# Fitting a nanobody to a HesB/YadR/YfhF family protein

Let's begin with the surface that the binder covers. It is a stretch of beta strands carrying aromatic and charged side chains, together with a short loop and a helical patch that offers aspartates and a tryptophan. It belongs to our target, a HesB/YadR/YfhF family protein from Sporolactobacillaceae.

Here is the target, possibly one domain of the full protein: MFTVTKRAARFYKKEMELENGEAIRLFVRYGGKAGKNGFSVGVERSGKLDRHCDQTIIDGITFFADPDDRWFLDTVTLDADENLEDVVLTYAND

And here is the starting nanobody: EVQLVESGGGLVQPGGSLRLSCAASGRISGDYLNGWFRQAPGKGRELVASISSDGSEIYYPDSVEGRFTISRDNAKRMVYLQMNSLRAEDTAVYYCAALIIDDGRVRFHYWGQGTQVTVSS

Every structure and binding outcome here comes from computation rather than measurement. Residues are numbered sequentially along each chain, not by antibody convention.

At the start, the binder's CDR3 loop lies along a target strand, with Gly104 and Val106 making backbone hydrogen bonds to the target's Tyr30 and Val28. The binder's Leu33 rests against target Tyr30 and Phe39, while its framework residues Phe37, Leu47 and Trp111 gather around target Trp71. Each design is made from the best one so far, which we'll call the parent.

## R105N + V106W

With R105N + V106W, predicted binding suffers badly. In the parent, Arg105 lies against the target's Phe27 and forms a salt bridge with its Glu44, while Val106 nestles against target Val28 and Phe39. The variant cannot be placed reliably, so we have no new contacts to inspect. Tryptophan may be too bulky for the paired backbones, but either substitution could be responsible.

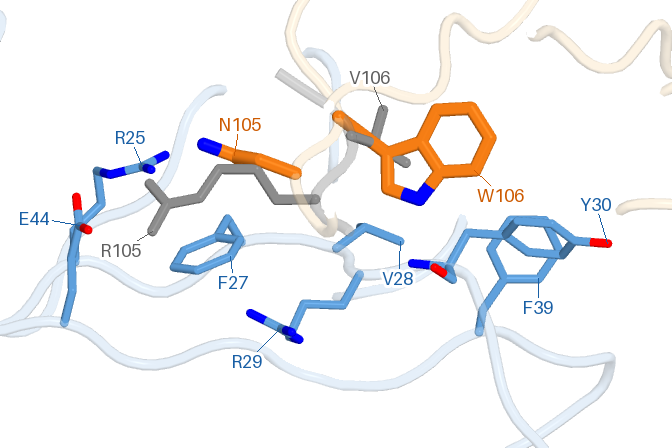
R105N + V106W near target Phe27, Val28, Phe39 and Glu44, with old side chains in gray, new ones in orange and target residues in blue. In every panel, a dashed line is a polar contact in that particular model; the text goes by what most predictions agree on, which may be fewer bonds.

## E57M + V106W

The E57M + V106W variant's affinity is estimated to be far lower than the parent's. Methionine cannot reproduce the hydrogen bond from binder Glu57 to target Tyr30, and again no dependable arrangement emerges. The recurrence of V106W strengthens our suspicion of it, though we never see it alone.

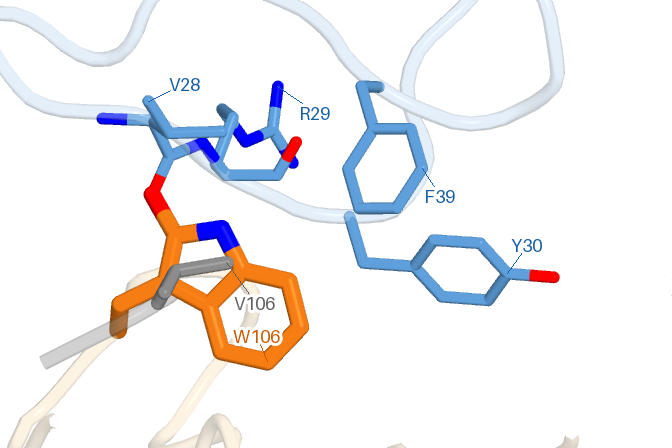
V106W beside the target's Val28, Arg29, Tyr30 and Phe39.

## D103L + H109R

Binding after D103L + H109R is predicted to be weaker. Binder position 103 only grazes target Arg29, before and after. Arg109 keeps the histidine's contact with target Asp68, loses its hydrogen bond to Trp71, and gains salt bridges to the target's Asp66 and Asp69. That sounds attractive, and the contacts don't really explain the decline. Exposed salt bridges often gain little over interactions with water.

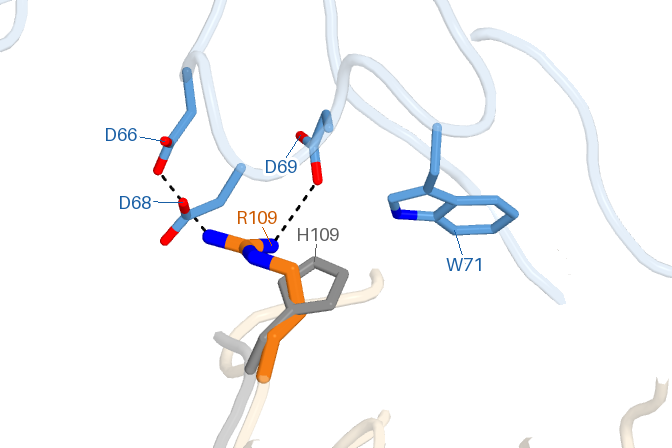
H109R among the target's Asp66, Asp68, Asp69 and Trp71.

## L99I + R105K

As for L99I + R105K, modelled binding is essentially unaffected, and we keep the parent. Lysine does the arginine's job, touching target Phe27 and pairing with Glu44. The binder's Ile99 loses the leucine's steady contact with target Phe39 and Trp71, which suggests that this packing is dispensable, unless the lysine compensates.

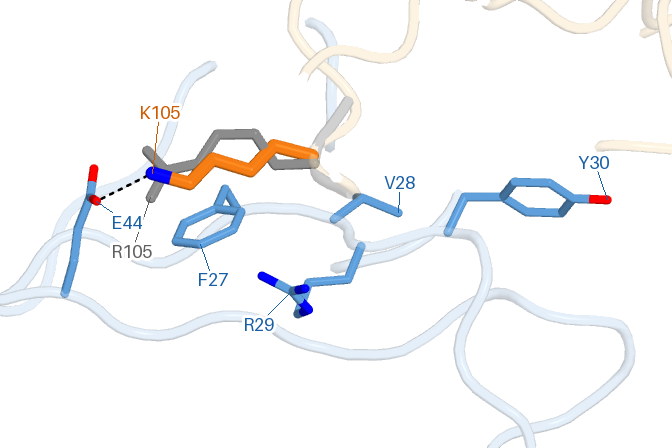
R105K with the target's Phe27, Arg29 and Glu44.

## L33G + G104N

The affinity of L33G + G104N is estimated to be far below the parent's. Glycine at binder position 33 leaves no side chain to cover target Tyr30 and Phe39, and Asn104 merely brushes the target strand, without the backbone bond to Tyr30. The whole binder shifts. Its Val106 and Phe108 find new contacts, but its His109 lets go of target Asp68 and Trp71. We can't say which substitution sets off the movement.

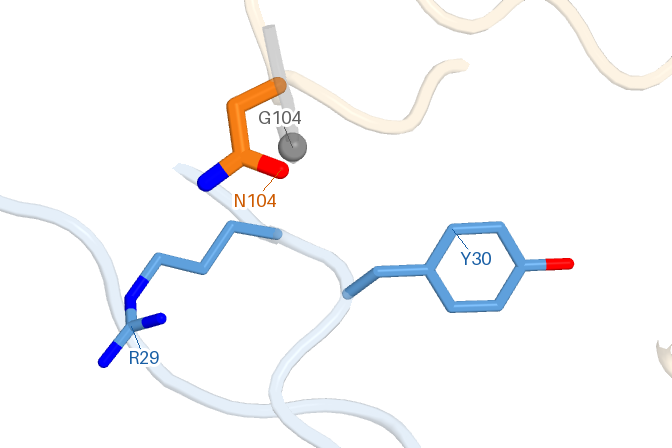
G104N next to the target's Arg29 and Tyr30.

## R105K + V106R

Computed binding after R105K + V106R is much weaker, and the complex has no trustworthy geometry. We have seen Lys105 tolerated in another pairing, so Arg106 is the likelier cause. It puts a long, charged side chain where a compact valine meets the target's hydrophobic Val28 and Phe39.

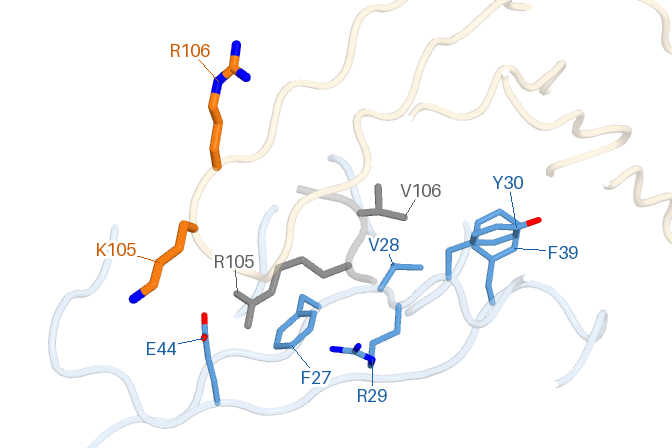
R105K + V106R laid onto the parent's pose, near target Phe27, Val28, Phe39 and Glu44.

## S50I + H109T

With S50I + H109T, predicted binding improves, and this design becomes the parent. In CDR2, Ser50 hardly reaches target Phe39, whereas isoleucine packs against the ring. Meanwhile, Thr109 gives up the histidine's hydrogen bond to target Trp71 and only skims Asp68. Elsewhere, binder Tyr59 gains contact with target Tyr30, and binder Leu47 and Val106 leave Phe39. The new hydrophobic partner for Phe39 is a plausible source of the gain, though the substitutions arrive together.

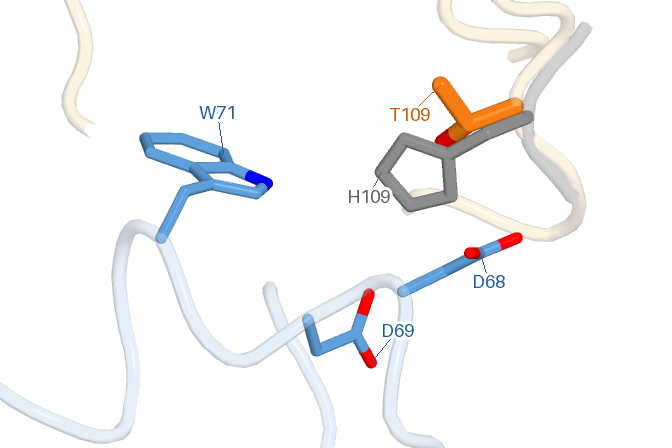
H109T beside the target's Asp68, Asp69 and Trp71.

## E57Y + T109Y

The E57Y + T109Y variant's affinity is estimated to be higher than the parent's, so both substitutions carry forward. Tyr109 reaches much farther than threonine, packing against the target's Asp68 and Trp71 and hydrogen bonding to its Asp69 and Trp71. A ring tipped with a hydroxyl seems well suited to this partly aromatic, partly acidic patch.

CDR2 may contribute too. Tyr57 trades the glutamate's hydrogen bond with target Tyr30 for one with the backbone of target Asn37. Binder Tyr59 likewise leaves Tyr30 and bonds to Asn37, while binder Trp111 loses touch with target Trp71.

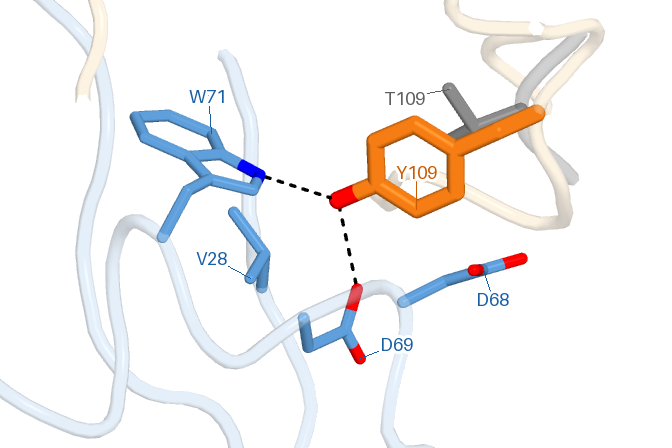
T109Y with the target's Val28, Asp68, Asp69 and Trp71.

## L33I + G104P

Binding after L33I + G104P is expected to be much weaker, with no convincing placement on the target. Proline lacks an amide hydrogen and restricts the backbone, so it could disrupt the bond between binder position 104 and target Tyr30. Isoleucine also changes the shape that position 33 presents to target Tyr30 and Phe39, and we can't separate the effects.

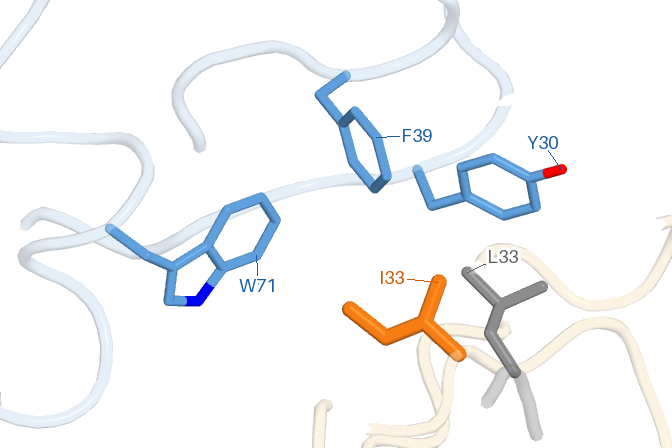
L33I near the target's Tyr30, Phe39 and Trp71.

## I50L + G104K

On the matter of I50L + G104K, predicted binding is about unchanged, and the parent stays. The binder's Leu50 still covers target Phe39, and its Lys104 preserves the backbone bond to target Tyr30. Apparently position 104 need not be glycine.

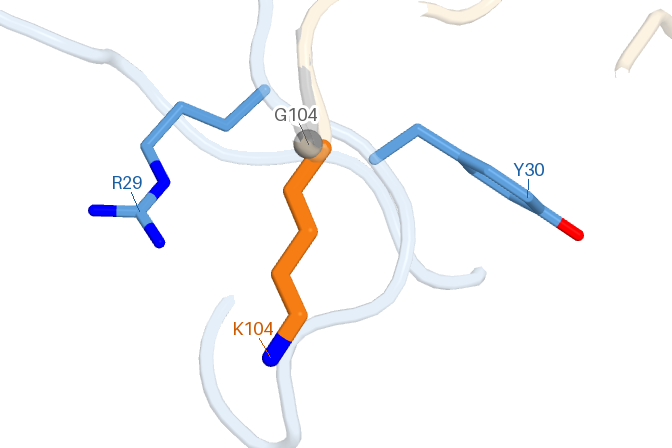
G104K alongside the target's Arg29 and Tyr30.

## Y59V + R105L

For Y59V + R105L, estimated affinity is higher than the parent's, and we adopt both substitutions. Binder Val59 keeps the tyrosine's packing against target Asn37 without its hydrogen bond. The old Arg105 pairs with target Glu44, but it also sits near the target's positive Arg25. Leucine removes that repulsion and spreads across the target's Phe27, Arg29, Gly42 and Glu44.

Now notice the binder's Arg107, which takes over the salt bridge to Glu44 and leans on Phe27. Binder Leu99 and Ile101 lose some packing, but the loop may profit overall from supplying hydrophobic cover and charge from separate positions.

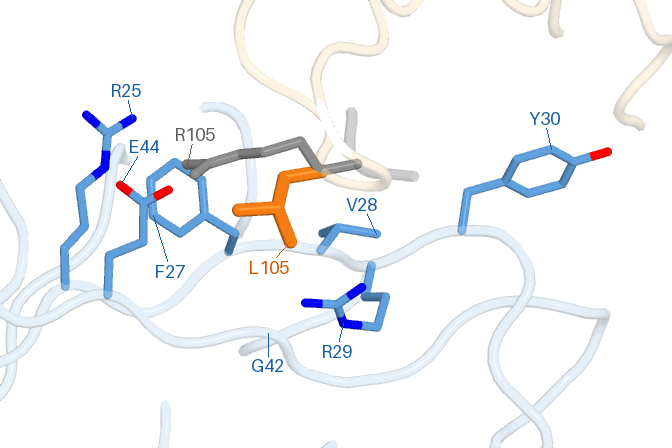
R105L among the target's Arg25, Phe27, Arg29, Gly42 and Glu44.

## Y57K + R107Y

Modelled binding after Y57K + R107Y is weaker. In the current parent, Tyr57 rests against target Tyr30, which lysine scarcely reaches. Binder Tyr107 finds no lasting partner, so the arginine's contacts with target Phe27 and Glu44 disappear, and binder Leu105 loses part of its packing. New contacts from the binder's Leu99 and Asp103 apparently fail to compensate.

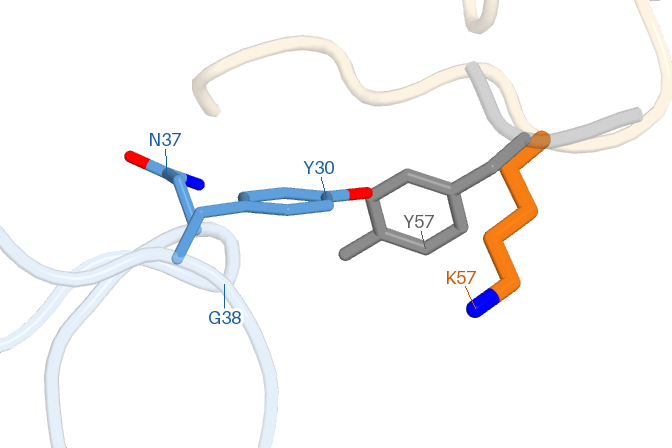
Y57K beside the target's Tyr30, Asn37 and Gly38.

## D103Y + R107D

With D103Y + R107D, predicted binding suffers. Replacing binder Asp103 removes a negative charge near target Glu44, which ought to help. But position 107 turns negative and loses its salt bridge to that same glutamate, and neither new residue holds on to the target. Losing Arg107 plausibly outweighs both that relief and the packing regained by binder Leu99, Ile101 and Val106.

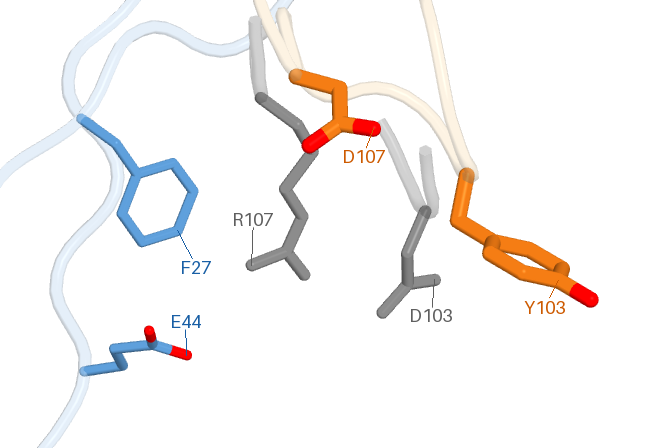
D103Y + R107D with the target's Phe27 and Glu44.

## L105F + R107F

The L105F + R107F variant's affinity is estimated to be lower than the parent's. Binder Phe105 retains target Phe27 and Arg29 but not Gly42 or Glu44, and binder Phe107 makes no stable contact. Extra rings seem a poor exchange for the leucine's fit and the arginine's charge.

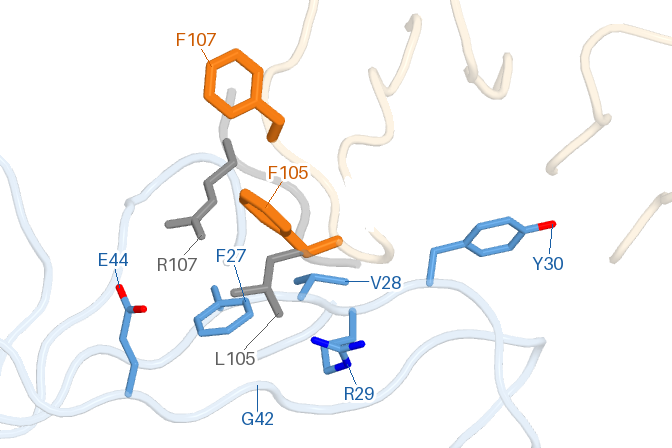
L105F + R107F near the target's Phe27, Arg29, Gly42 and Glu44.

## I50V + L99Y

Binding after I50V + L99Y is computed to be much weaker. Binder Val50 still meets target Phe39, and binder Tyr99 presses on target Trp71, which the leucine only grazes. The losses appear farther along CDR3, where Arg107 leaves target Phe27 and Glu44, and Leu105 also leaves Glu44. Perhaps the bulky tyrosine displaces the loop, although the smaller valine may share the blame.

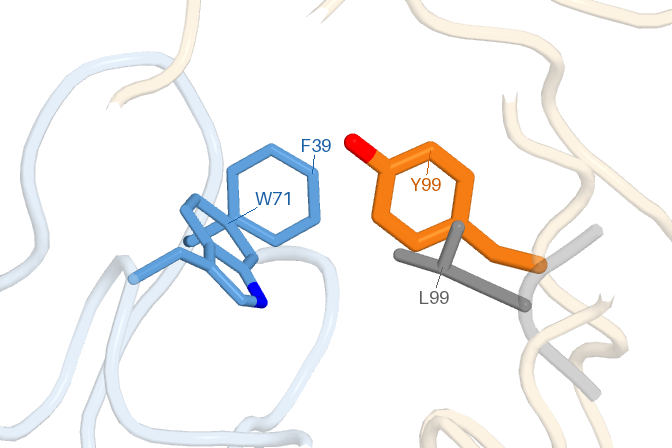
L99Y next to the target's Phe39 and Trp71.

## Y57K + R107Q

As for Y57K + R107Q, modelled binding suffers. Binder Lys57 again makes only glancing contact with target Tyr30, and the neutral Gln107 holds neither Phe27 nor Glu44 on the target. Every replacement of Arg107 has accompanied a decline, which argues for its importance, though each comes with a second substitution.

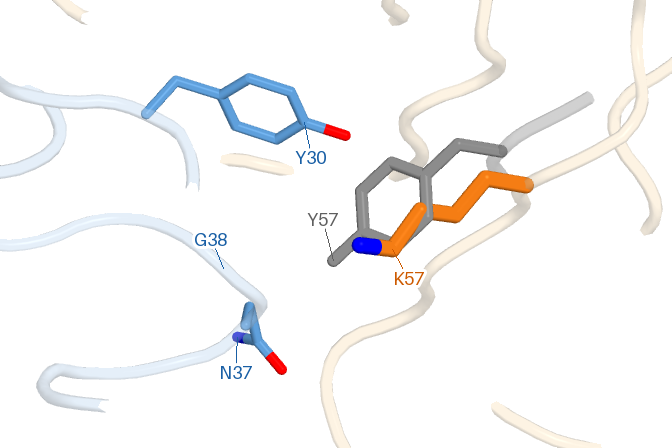
Y57K with the target's Tyr30, Asn37 and Gly38.

## I50Q + G104W

The affinity of I50Q + G104W is estimated to be far lower than the parent's. Locally, little looks amiss: binder Gln50 touches target Phe39 and adds a hydrogen bond to the backbone of Asn37, while binder Trp104 keeps its backbone bond to target Tyr30. Elsewhere, however, binder Arg107 loses its salt bridge, and binder Trp111 its hydrogen bond to target Asp68. A polar group against Phe39 or a large ring in the loop could be costly, but the contacts don't settle which.

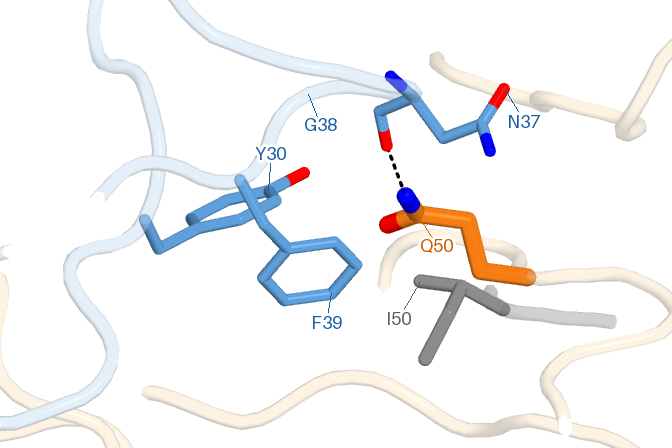
I50Q among the target's Tyr30, Asn37, Gly38 and Phe39.

## L33Y + G104K

Predicted binding after L33Y + G104K is much weaker. Binder Tyr33 packs against target Tyr30 and hydrogen bonds to it, but abandons Phe39, and binder Arg107 comes away from target Phe27 and Glu44. Lys104 keeps its backbone bond and is tolerated in an earlier design, so suspicion falls on the larger, more polar residue at position 33.

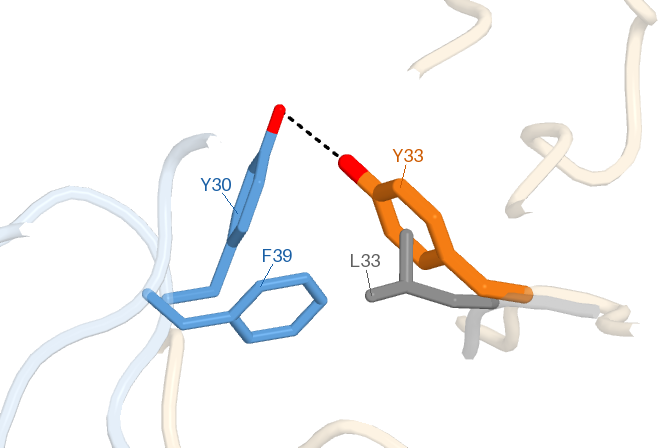
L33Y beside the target's Tyr30 and Phe39.

## What this target wants

The best design overall carries S50I + E57Y + Y59V + R105L + H109Y. It is predicted to bind far better than the starting nanobody, and its interface is modelled with confidence.

Here is its sequence: EVQLVESGGGLVQPGGSLRLSCAASGRISGDYLNGWFRQAPGKGRELVAIISSDGSYIVYPDSVEGRFTISRDNAKRMVYLQMNSLRAEDTAVYYCAALIIDDGLVRFYYWGQGTQVTVSS

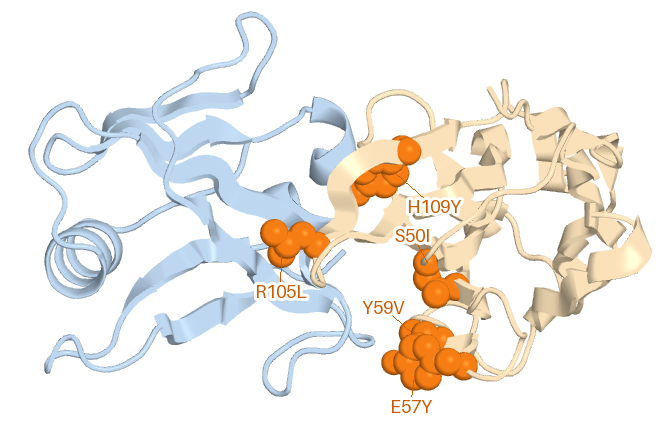
The whole final complex, with the target in pale blue, the binder in pale orange and side chains that differ from the start as orange spheres.

So what should we take away, remembering that the substitutions all come in pairs? The predictions favor a CDR3 whose backbone pairs with target Val28 and Tyr30, with a compact valine at binder position 106 and glycine, or apparently lysine, at 104. They favor leucine at 105 over the target's Phe27 and Arg29, arginine at 107 to reach its Glu44, and tyrosine at 109 against its Asp68, Asp69 and Trp71, supported by the binder's framework residues Phe37, Leu47 and Trp111. Around the target's Tyr30, Asn37 and Phe39, they favor a binder with leucine at 33, isoleucine or leucine at 50, tyrosine at 57 and valine at 59.

They disfavor designs that put bulk or charge at binder position 106, proline at 104 or tyrosine at 99, and those that replace Leu33 or Arg107. Glutamine at 50, asparagine or tryptophan at 104, lysine at 57 and arginine at 109 also deserve caution. On this surface, a new hydrogen bond or salt bridge does not guarantee better predicted binding, so always check what the rest of the interface gives up.